AbiQ is a bacterial toxin that helps defend its host against phages. The site considered here is a lysine-rich helix, together with the strand and loops beside it, and the binder is a helical miniprotein of 69 residues. Every structure and binding outcome below is computed, and none has been measured.

The target sequence is MNKFVFLSKEFYARHKEQQHTEIEQKQDRPYIQVCVEIDGVQYAIPMRSHIKHKFVLWTDKKNGCGLDFSKAVVIESSKDIDDTKTPYILDNEFASLIGKEYIIETKLRKYIKKYKEAKKDLSLDRNRNLCNFSTLQYFEDYI

The starting binder is GYEDMTAEEAEAELRRLYDRLKAKHGDVLPFSPEEFARGEGVTAEEYRIRAAQLADLEEELKKDEEWDN

In silico complex, binder last:
């Protein structure tokens, strides 16, 4: 079972100070994050709604709801996780993610690979768009 | 389906699914066949469950064809 967390106020403040504008500032209404570890790096993937792009594990495609891999972030230390509250997971969202640990990890690995491939040729508009809208641009030392 | 398989049949199906996934997606899989199917005393039921998990993974990865643009 993947771990579910909120990101801390310190996480959001640090990335705002660094002008990481693709990390949406959500201190008041934070997204629930699904944690995944790849090769010793801890990622958090937000559960979002009304997503209009394809880099998603859908939980409710009709309403645009799912895990948004384009907004994945690296948890650099325990200070990035809000330790004052535990996310409340709706029963239908939880049911949609049960047993999908391998799927979530594999899709994140696939997304990271696509980001790295896009980064190699920024002369293509689709590659620039992928990289510019991805939060992975702020974590290139980790991926 | 899977529920009628012997342990040998389930292990063979698991290996077939893994080989197919590795051929298409190998660099993104989080495991080797030994890590996923390993475990002395693995029952036919456990092999069937793991094969079903790989089949589900394969189906989910087919949904990402649009990721390739």
């Amino acid at each position: 079972m993947n771990k579910f967390v909120f990101l801390s106020k310190e996480f959001y403040a640090r990335h705002k100070e660094q002008q990481h504008t693709e990390i949406e500032q959500k201190q008041d209404r934070p997204y629930i994050q699904v944690c995944v570890e790849i090769d010793g790096v801890q990622y958090a993937i937000p559960m979002r709604s009304h997503i209009k792009h394809k880099f998603v594990l859908w939980t409710d495609k009709k309403n645009g709801c799912g895990l948004d891999f384009s907004k994945a972030v690296v948890i650099e230390s325990s200070k990035d996780i809000d330790d004052t509250k535990t996310p409340y997971i709706l029963d239908n969202e939880f049911a949609s993610l049960i047993g999908k640990e391998y799927i979530i990890e594999t899709k994140l690995r696939k997304y990271i690979k696509k980001y790295k491939e896009a980064k190699k040729d920024l002369s293509l508009d689709r590659n620039r768009n992928l990289c510019n809208f991805s939060t992975l641009q702020y974590f290139e030392d980790y991926i | 389906g899977y529920e009628d398989m012997t342990a040998e049949e389930a292990e063979a199906e698991l290996r077939r699914l893994y080989d197919r996934l590795k051929a298409k997606h190998g660099d993104v899989l989080p495991f080797s066949p030994e890590e996923f199917a390993r475990g002395e005393g693995v029952t036919a039921e456990e092999y069937r469950i793991r094969a079903a998990q790989l089949a589900d993974l394969e189906e989910e990865l087919k949904k990402d064809e649009e990721w390739d643009n």

Each trial mutates the incumbent, the best design so far, and is compared with it.

Does p.Glu60Tyr compromise recognition of the target? Yes, predicted recognition suffers. Glu60, in the binder's third helix, lies against the target's Leu57, Ile103 and Lys107. Tyrosine keeps those neighbours and adds a hydrogen bond to Lys107, but it removes a negative charge beside that lysine, which may be the greater cost.

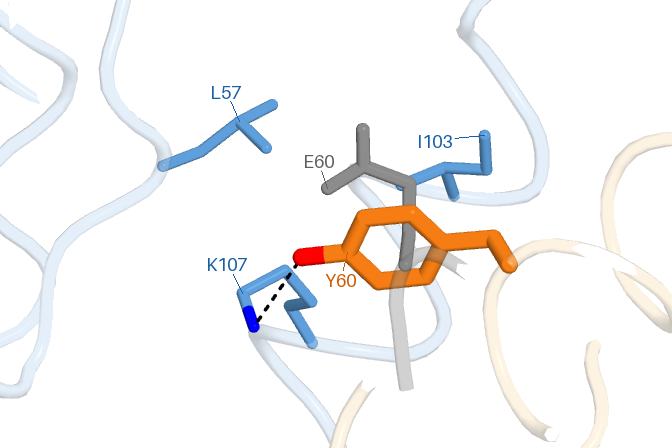
The p.Glu60Tyr mutation by the target's Leu57, Ile103 and Lys107, with the old side chain gray, the new one orange and target residues blue. Each close-up shows one of several predicted models, with close polar atoms joined by dashes; the text counts only contacts that most of the models share.

Does p.Glu66Asp leave binding unchanged? Yes, predicted binding is about the same. Near the end of the binder's third helix, either acid touches the target's Lys54 and hydrogen-bonds to it through the backbone, so side-chain length seems to matter little.

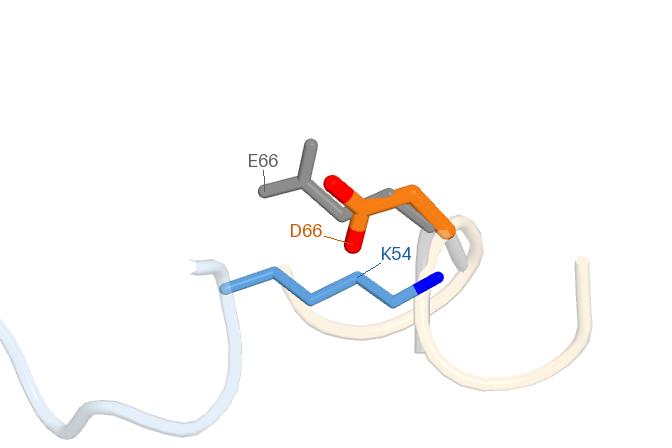
The p.Glu66Asp mutation beside the target's Lys54.

With p.Glu11Arg, p.Gln53Glu and p.Glu66Asp together, does the binder attach better than before? No, it is predicted to attach about as before. Binder position 11, in the first helix, has no lasting contact either way. Position 53, in the third, still only grazes the target's Tyr102, and Asp66 keeps the contacts with the target's Lys54.

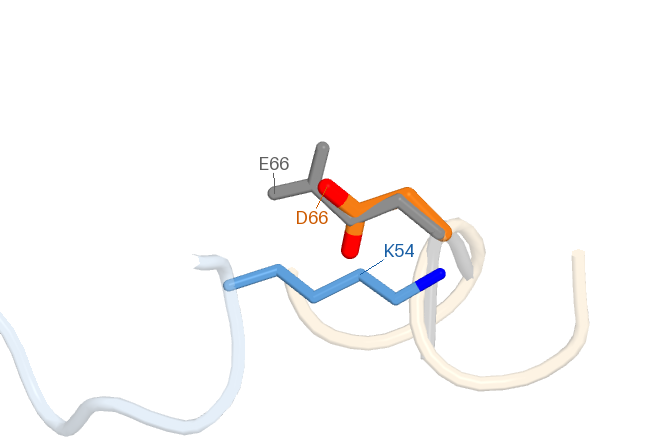
The p.Glu66Asp mutation and the target's Lys54.

True or false: a variant with p.Val28Asp, p.Phe36Val and p.Asp68Trp would outperform the incumbent. False, it is predicted to underperform. In the loop after the binder's first helix, Val28 rests on the target's Arg109 and Lys110. Aspartate there forms salt bridges to Lys110 and Lys113, but the binder's Asp27 loses its own bridge to Lys113. Val36 no longer reaches the target's Tyr102, and Trp68 trades a salt bridge with Lys114 for packing on Lys110. Any of these could be responsible.

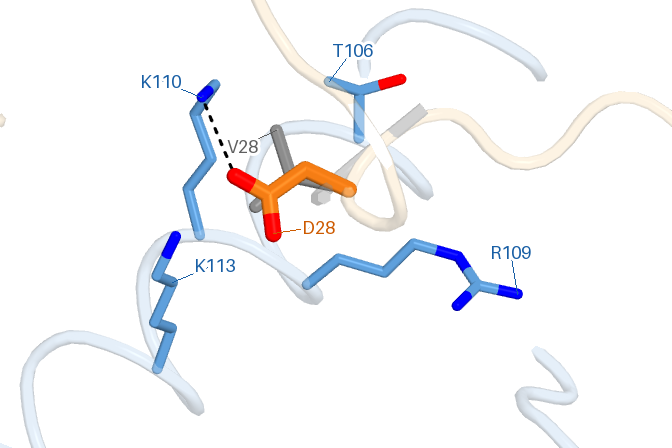
The p.Val28Asp mutation among the target's Thr106, Arg109, Lys110 and Lys113.

Would p.Trp67Tyr make the binder better? Probably not; predicted binding looks unchanged. Near the binder's C-terminus, Trp67 nestles among the target's Lys54, Phe55, Phe69, Lys107, Lys110, Tyr111 and Lys114. Tyrosine touches only Lys54, which also gains a salt bridge from the binder's Asp68. That may compensate, or the tryptophan may contribute less than its snug fit suggests.

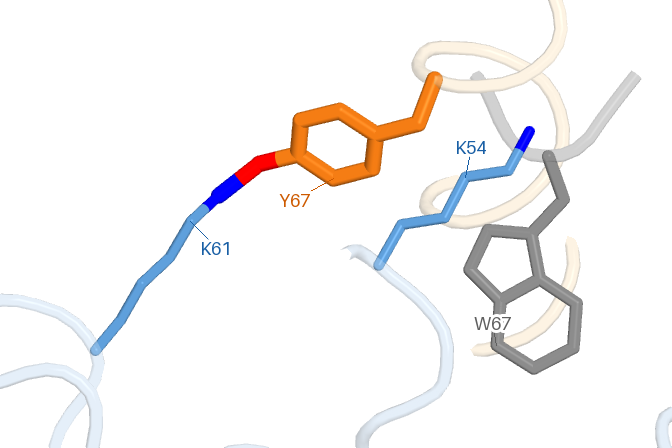
The p.Trp67Tyr mutation with the target's Lys54 and Lys61, the old binder overlaid on the new pose.

Does p.Trp67Gln compromise recognition? No, predicted recognition is essentially unaffected. Glutamine gives up the tryptophan's contacts and merely brushes the target's Lys54, while the binder's Asp68 again pairs with that lysine. Even an aromatic ring appears optional here.

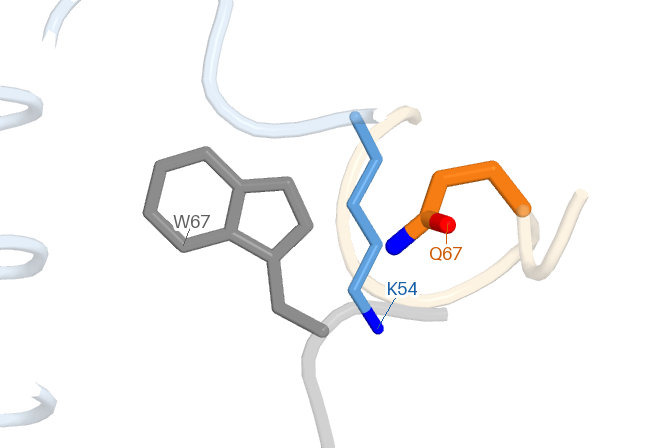
The p.Trp67Gln mutation near the target's Lys54, the old binder overlaid on the new pose.

Does p.Asp27Tyr leave binding unchanged? No, predicted binding goes down. The binder's loop residue Asp27 forms a salt bridge with the target's Lys113, which neutral tyrosine cannot do. The variant has no reliable pose, so the lost charge pair is only a plausible explanation.

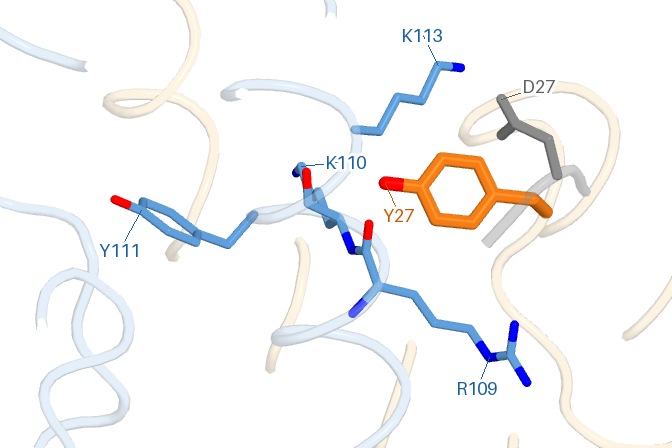
The p.Asp27Tyr mutation near the target's Arg109, Lys110, Tyr111 and Lys113.

After p.Leu57Gln, does the binder attach better? No, it is predicted to attach far less well. The binder's Leu57, in the third helix, sits against the target's Ile103 and Thr106. The glutamine variant cannot be placed with confidence, but a polar amide is probably a poor substitute in this hydrophobic contact.

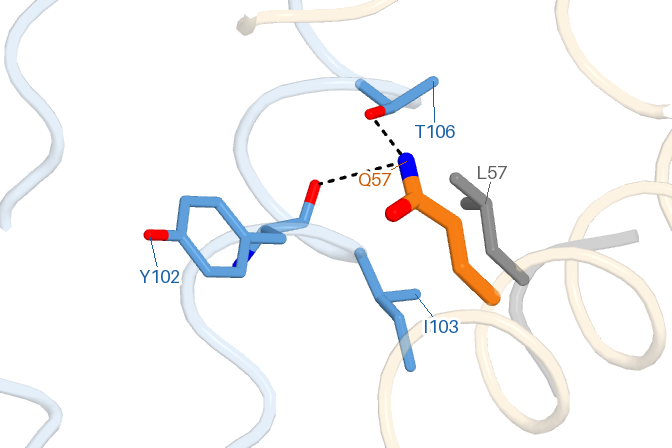
The p.Leu57Gln mutation by the target's Tyr102, Ile103 and Thr106.

True or false: combining p.Phe31Lys, p.Ser32Glu and p.Gln53Glu would beat the incumbent. True, predicted binding improves, and all three carry forward. The binder's loop residue Phe31 lay against the target's Tyr102; Lys31 instead makes a backbone hydrogen bond to it. Glu32, opening the second helix, grazes that tyrosine where serine had no lasting contact. Position 53, previously marginal, now packs against the target's Lys100, Tyr102 and Ile103 and hydrogen-bonds to the backbone of Glu101 and Tyr102.

The binder's Pro30 and Leu54 also meet Tyr102, while its Phe36 loses touch. This rearrangement may explain the gain, but no single mutation can be credited, and p.Gln53Glu has already appeared in a tie.

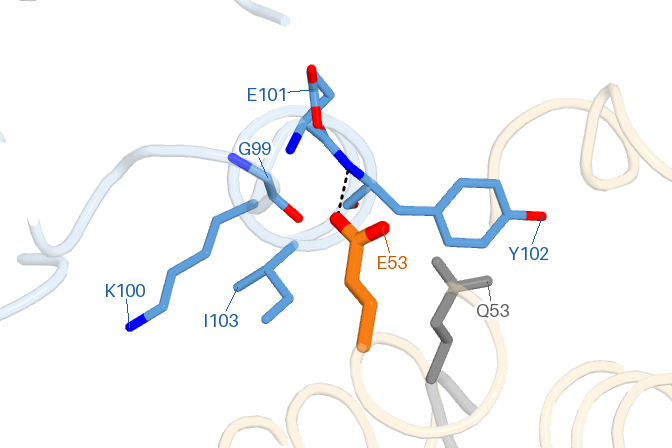
The p.Gln53Glu mutation beside the target's Gly99, Lys100, Glu101, Tyr102 and Ile103.

Would p.Phe36Tyr make the binder better? Probably, yes: predicted binding rises, and the mutation is kept. Neither ring at this second-helix position makes steady contact with the target. The binder's Arg50 gains contact with the target's Tyr102 as Lys31 loses its hydrogen bond there, which does not clearly explain the improvement.

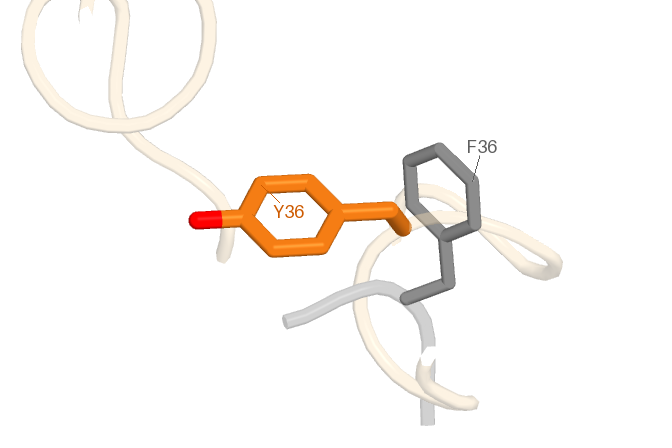
The p.Phe36Tyr mutation, with no target residue close enough to draw.

Do p.Pro30Glu, p.Arg50Phe and p.Leu57Lys together compromise recognition? Yes, predicted recognition is severely compromised. In the incumbent, all three binder residues touch the target's Tyr102, with Pro30 also meeting Glu105, Thr106 and Arg109, and Leu57 meeting Ile103 and Thr106. No trustworthy pose emerges for the variant. A charge at binder position 57 is suspect, given the glutamine result, but its effect is not isolated.

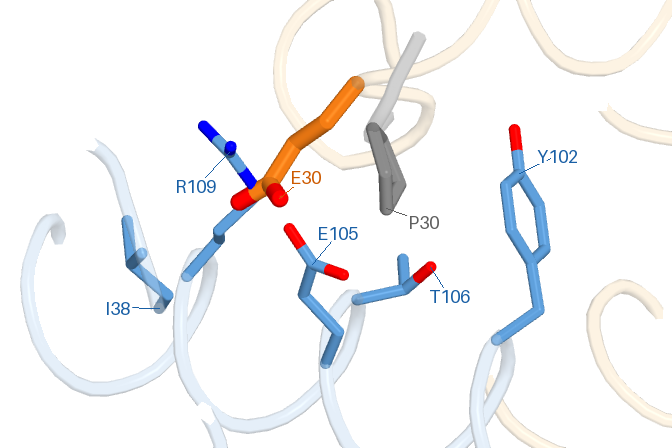
The p.Pro30Glu mutation near the target's Ile38, Tyr102, Glu105, Thr106 and Arg109, the variant overlaid on the earlier design's pose.

Do p.Leu29Tyr, p.Pro30Asp and p.Glu53Met leave binding unchanged? No, predicted binding falls sharply. In the binder's loop, position 29 leaves the target's Tyr102 and only skims Thr106, while Asp30 keeps none of proline's contacts. Position 53 shifts from the target's Ile103 to Tyr102, which the binder's Arg50 and Leu54 no longer touch. The loop's lost grip is a likely contributor.

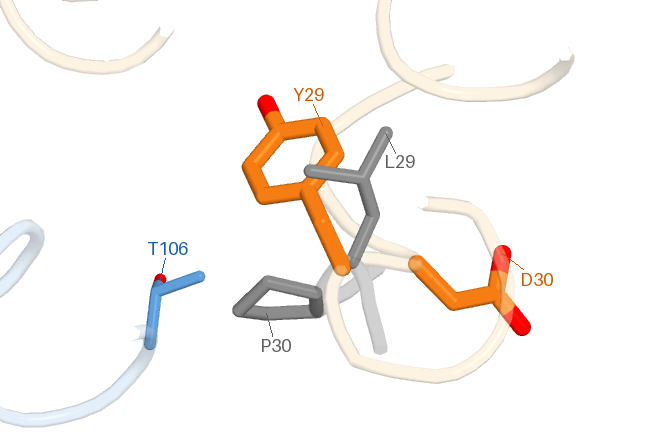
The p.Pro30Asp and p.Leu29Tyr mutations with the target's Thr106, the old binder overlaid on the new pose.

Does the binder attach better after p.Pro33Leu? Yes, it is predicted to attach better, and this becomes the incumbent. Pro33, in the binder's second helix, had no lasting contact, whereas leucine lays a hydrophobic side chain against the target's Tyr102. The binder's Tyr36 joins it, and salt bridges link binder Lys31 to target Asp39 and binder Asp64 to target Lys110. These gains apparently outweigh the binder's Pro30 losing its hydrogen bond to Tyr102 and its contacts with Thr106 and Arg109.

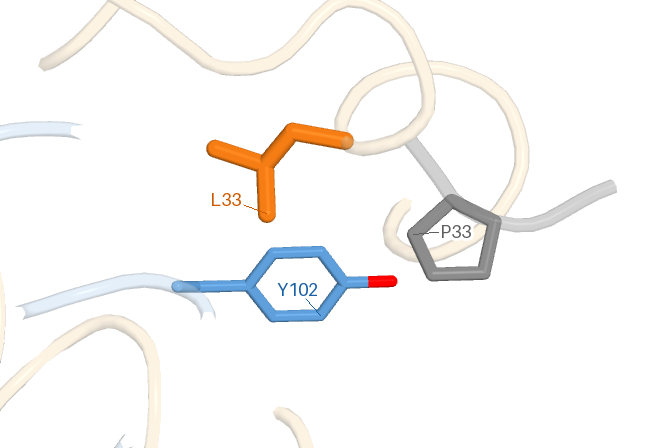
The p.Pro33Leu mutation and the target's Tyr102, the old binder overlaid on the new pose.

True or false: p.Glu66Asp would outperform this incumbent. False, the two are predicted to tie. Aspartate still touches the target's Lys54, and losing the backbone hydrogen bond to it has no evident cost.

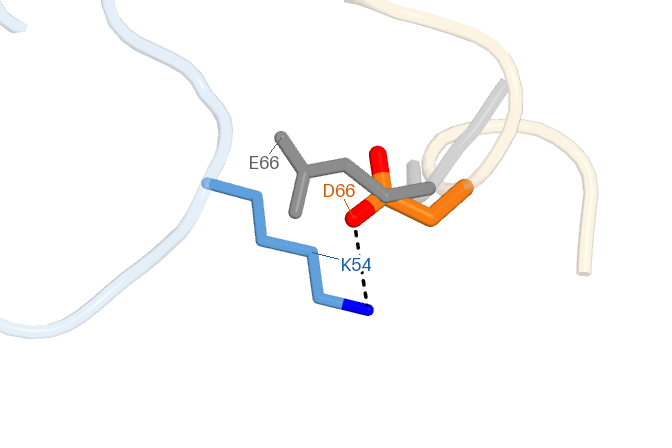
The p.Glu66Asp mutation next to the target's Lys54.

Would p.Pro30Ile make the binder better? Probably not; predicted binding looks far worse. Isoleucine keeps proline's contacts with the target's Tyr102 and Glu105 and adds Arg109, but the binder's Lys31 loses its salt bridge to Asp39. With glutamate and aspartate here also belonging to much poorer variants, proline's ring may be needed to shape the loop.

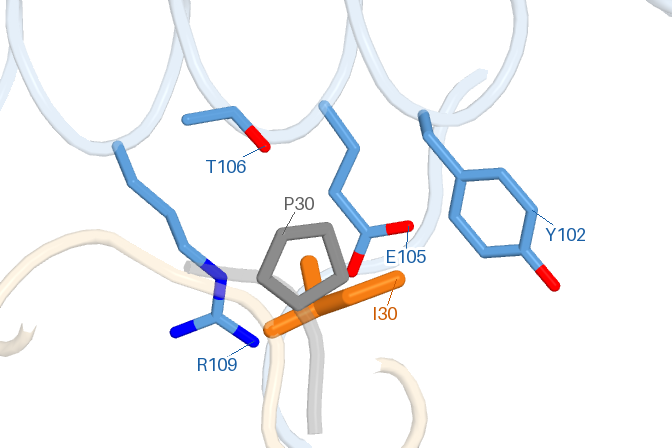
The p.Pro30Ile mutation among the target's Tyr102, Glu105, Thr106 and Arg109.

Do p.Thr6Ser, p.Glu11Arg and p.Glu66Asp compromise recognition? No, predicted recognition holds steady. Binder positions 6 and 11 stay clear of the target, and Asp66 retains both packing and the backbone hydrogen bond with the target's Lys54.

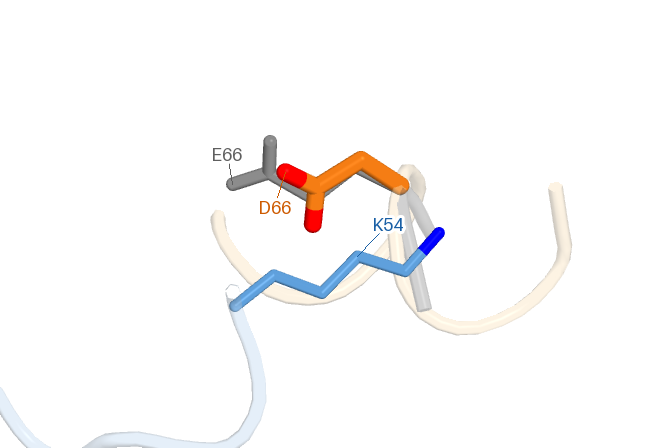
The p.Glu66Asp mutation alongside the target's Lys54.

Does p.Gly1Asn leave binding unchanged? Yes, predicted binding is much the same. Neither residue at the binder's N-terminus makes steady contact with the target.

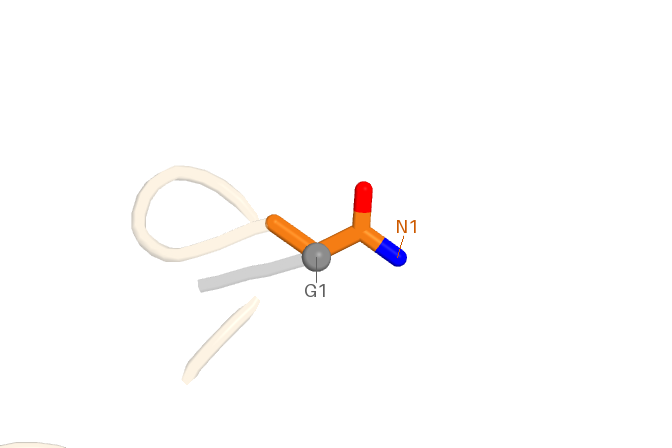
The p.Gly1Asn mutation, with no target residue near enough to show.

After p.Leu29Ile, does the binder attach better? No, it is predicted to attach less well. Both side chains only skim the target's Thr106 and Arg109. However, the binder's Lys31 loses its bridge to Asp39, and its Glu66 stops packing against the target's Lys54. Isoleucine branches close to the backbone and may disturb the loop.

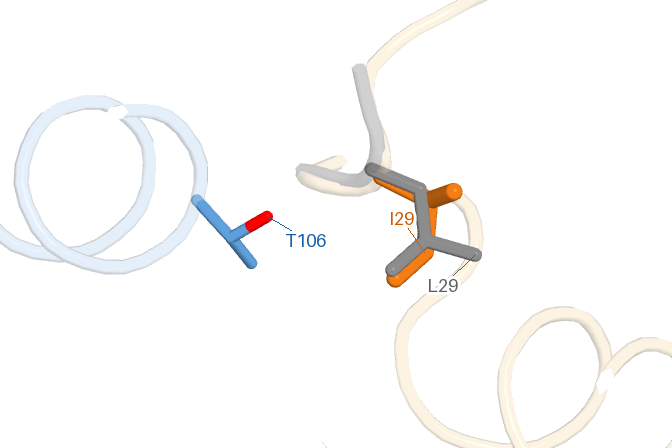
The p.Leu29Ile mutation near the target's Thr106.

True or false: a variant with p.Val28Leu, p.Lys31Tyr and p.Leu33Tyr would outperform the incumbent. False, it is predicted to do far worse. Binder position 28 still meets the target's Arg109 and Lys110, and position 33 still meets Tyr102, but Tyr31 loses the salt bridge to Asp39 and gains nothing in return. That is the most visible loss, though the larger side chains at 28 and 33 could share the blame.

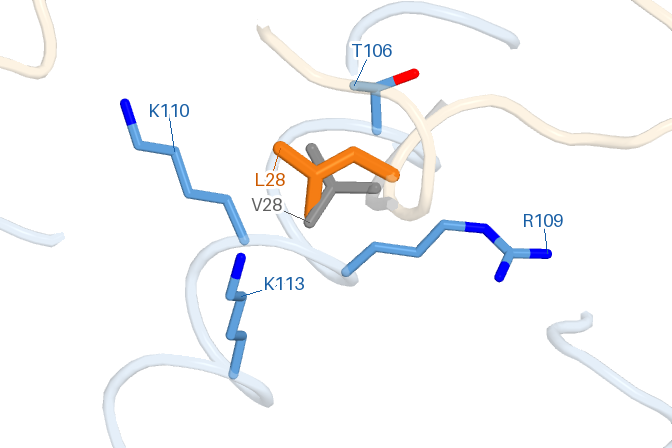
The p.Val28Leu mutation by the target's Thr106, Arg109, Lys110 and Lys113.

The best design overall carries p.Phe31Lys, p.Ser32Glu, p.Pro33Leu, p.Phe36Tyr and p.Gln53Glu. It is predicted to bind far better than the starting binder, with a confidently modelled interface.

Its sequence is GYEDMTAEEAEAELRRLYDRLKAKHGDVLPKELEEYARGEGVTAEEYRIRAAELADLEEELKKDEEWDN

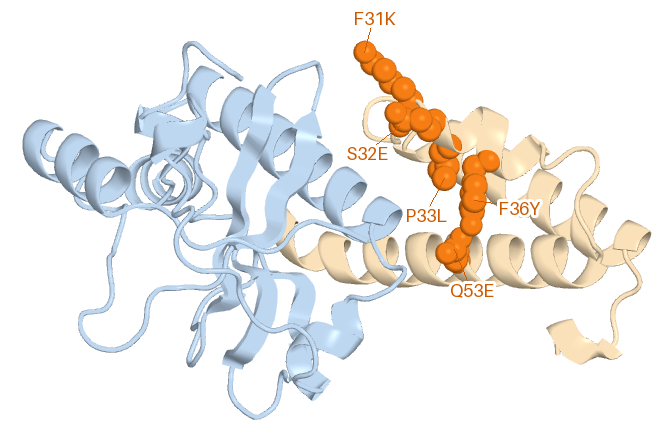
The final complex, with the target pale blue, the binder pale orange and side chains that differ from the start shown as orange spheres.

Against AbiQ, the predictions favor hydrophobic packing around the target's Tyr102, Ile103 and Thr106. The binder's Leu57 covers the latter two, while Pro30, Leu33 and Tyr36 gather around the tyrosine. Proline at 30 and leucine at 29 are preferred in the loop, perhaps for its shape as much as for their contacts.

Around that patch, the predictions favor complementary charges: binder Asp27 facing target Lys113, Glu60 facing Lys107, and Lys31 facing Asp39, although that last pairing is never tested alone. The binder's Asp64 and Asp68 also pair with target lysines, whereas its Glu32 sits near the like-charged Glu105 and is of uncertain value.

The changes to avoid, on these predictions, are a polar side chain at binder position 57, replacing Pro30, isoleucine at 29, and tyrosine in place of the acids at 27 and 60. Positions 1, 6, 11 and 66 tolerate the substitutions tried, and so does Trp67, despite its many contacts.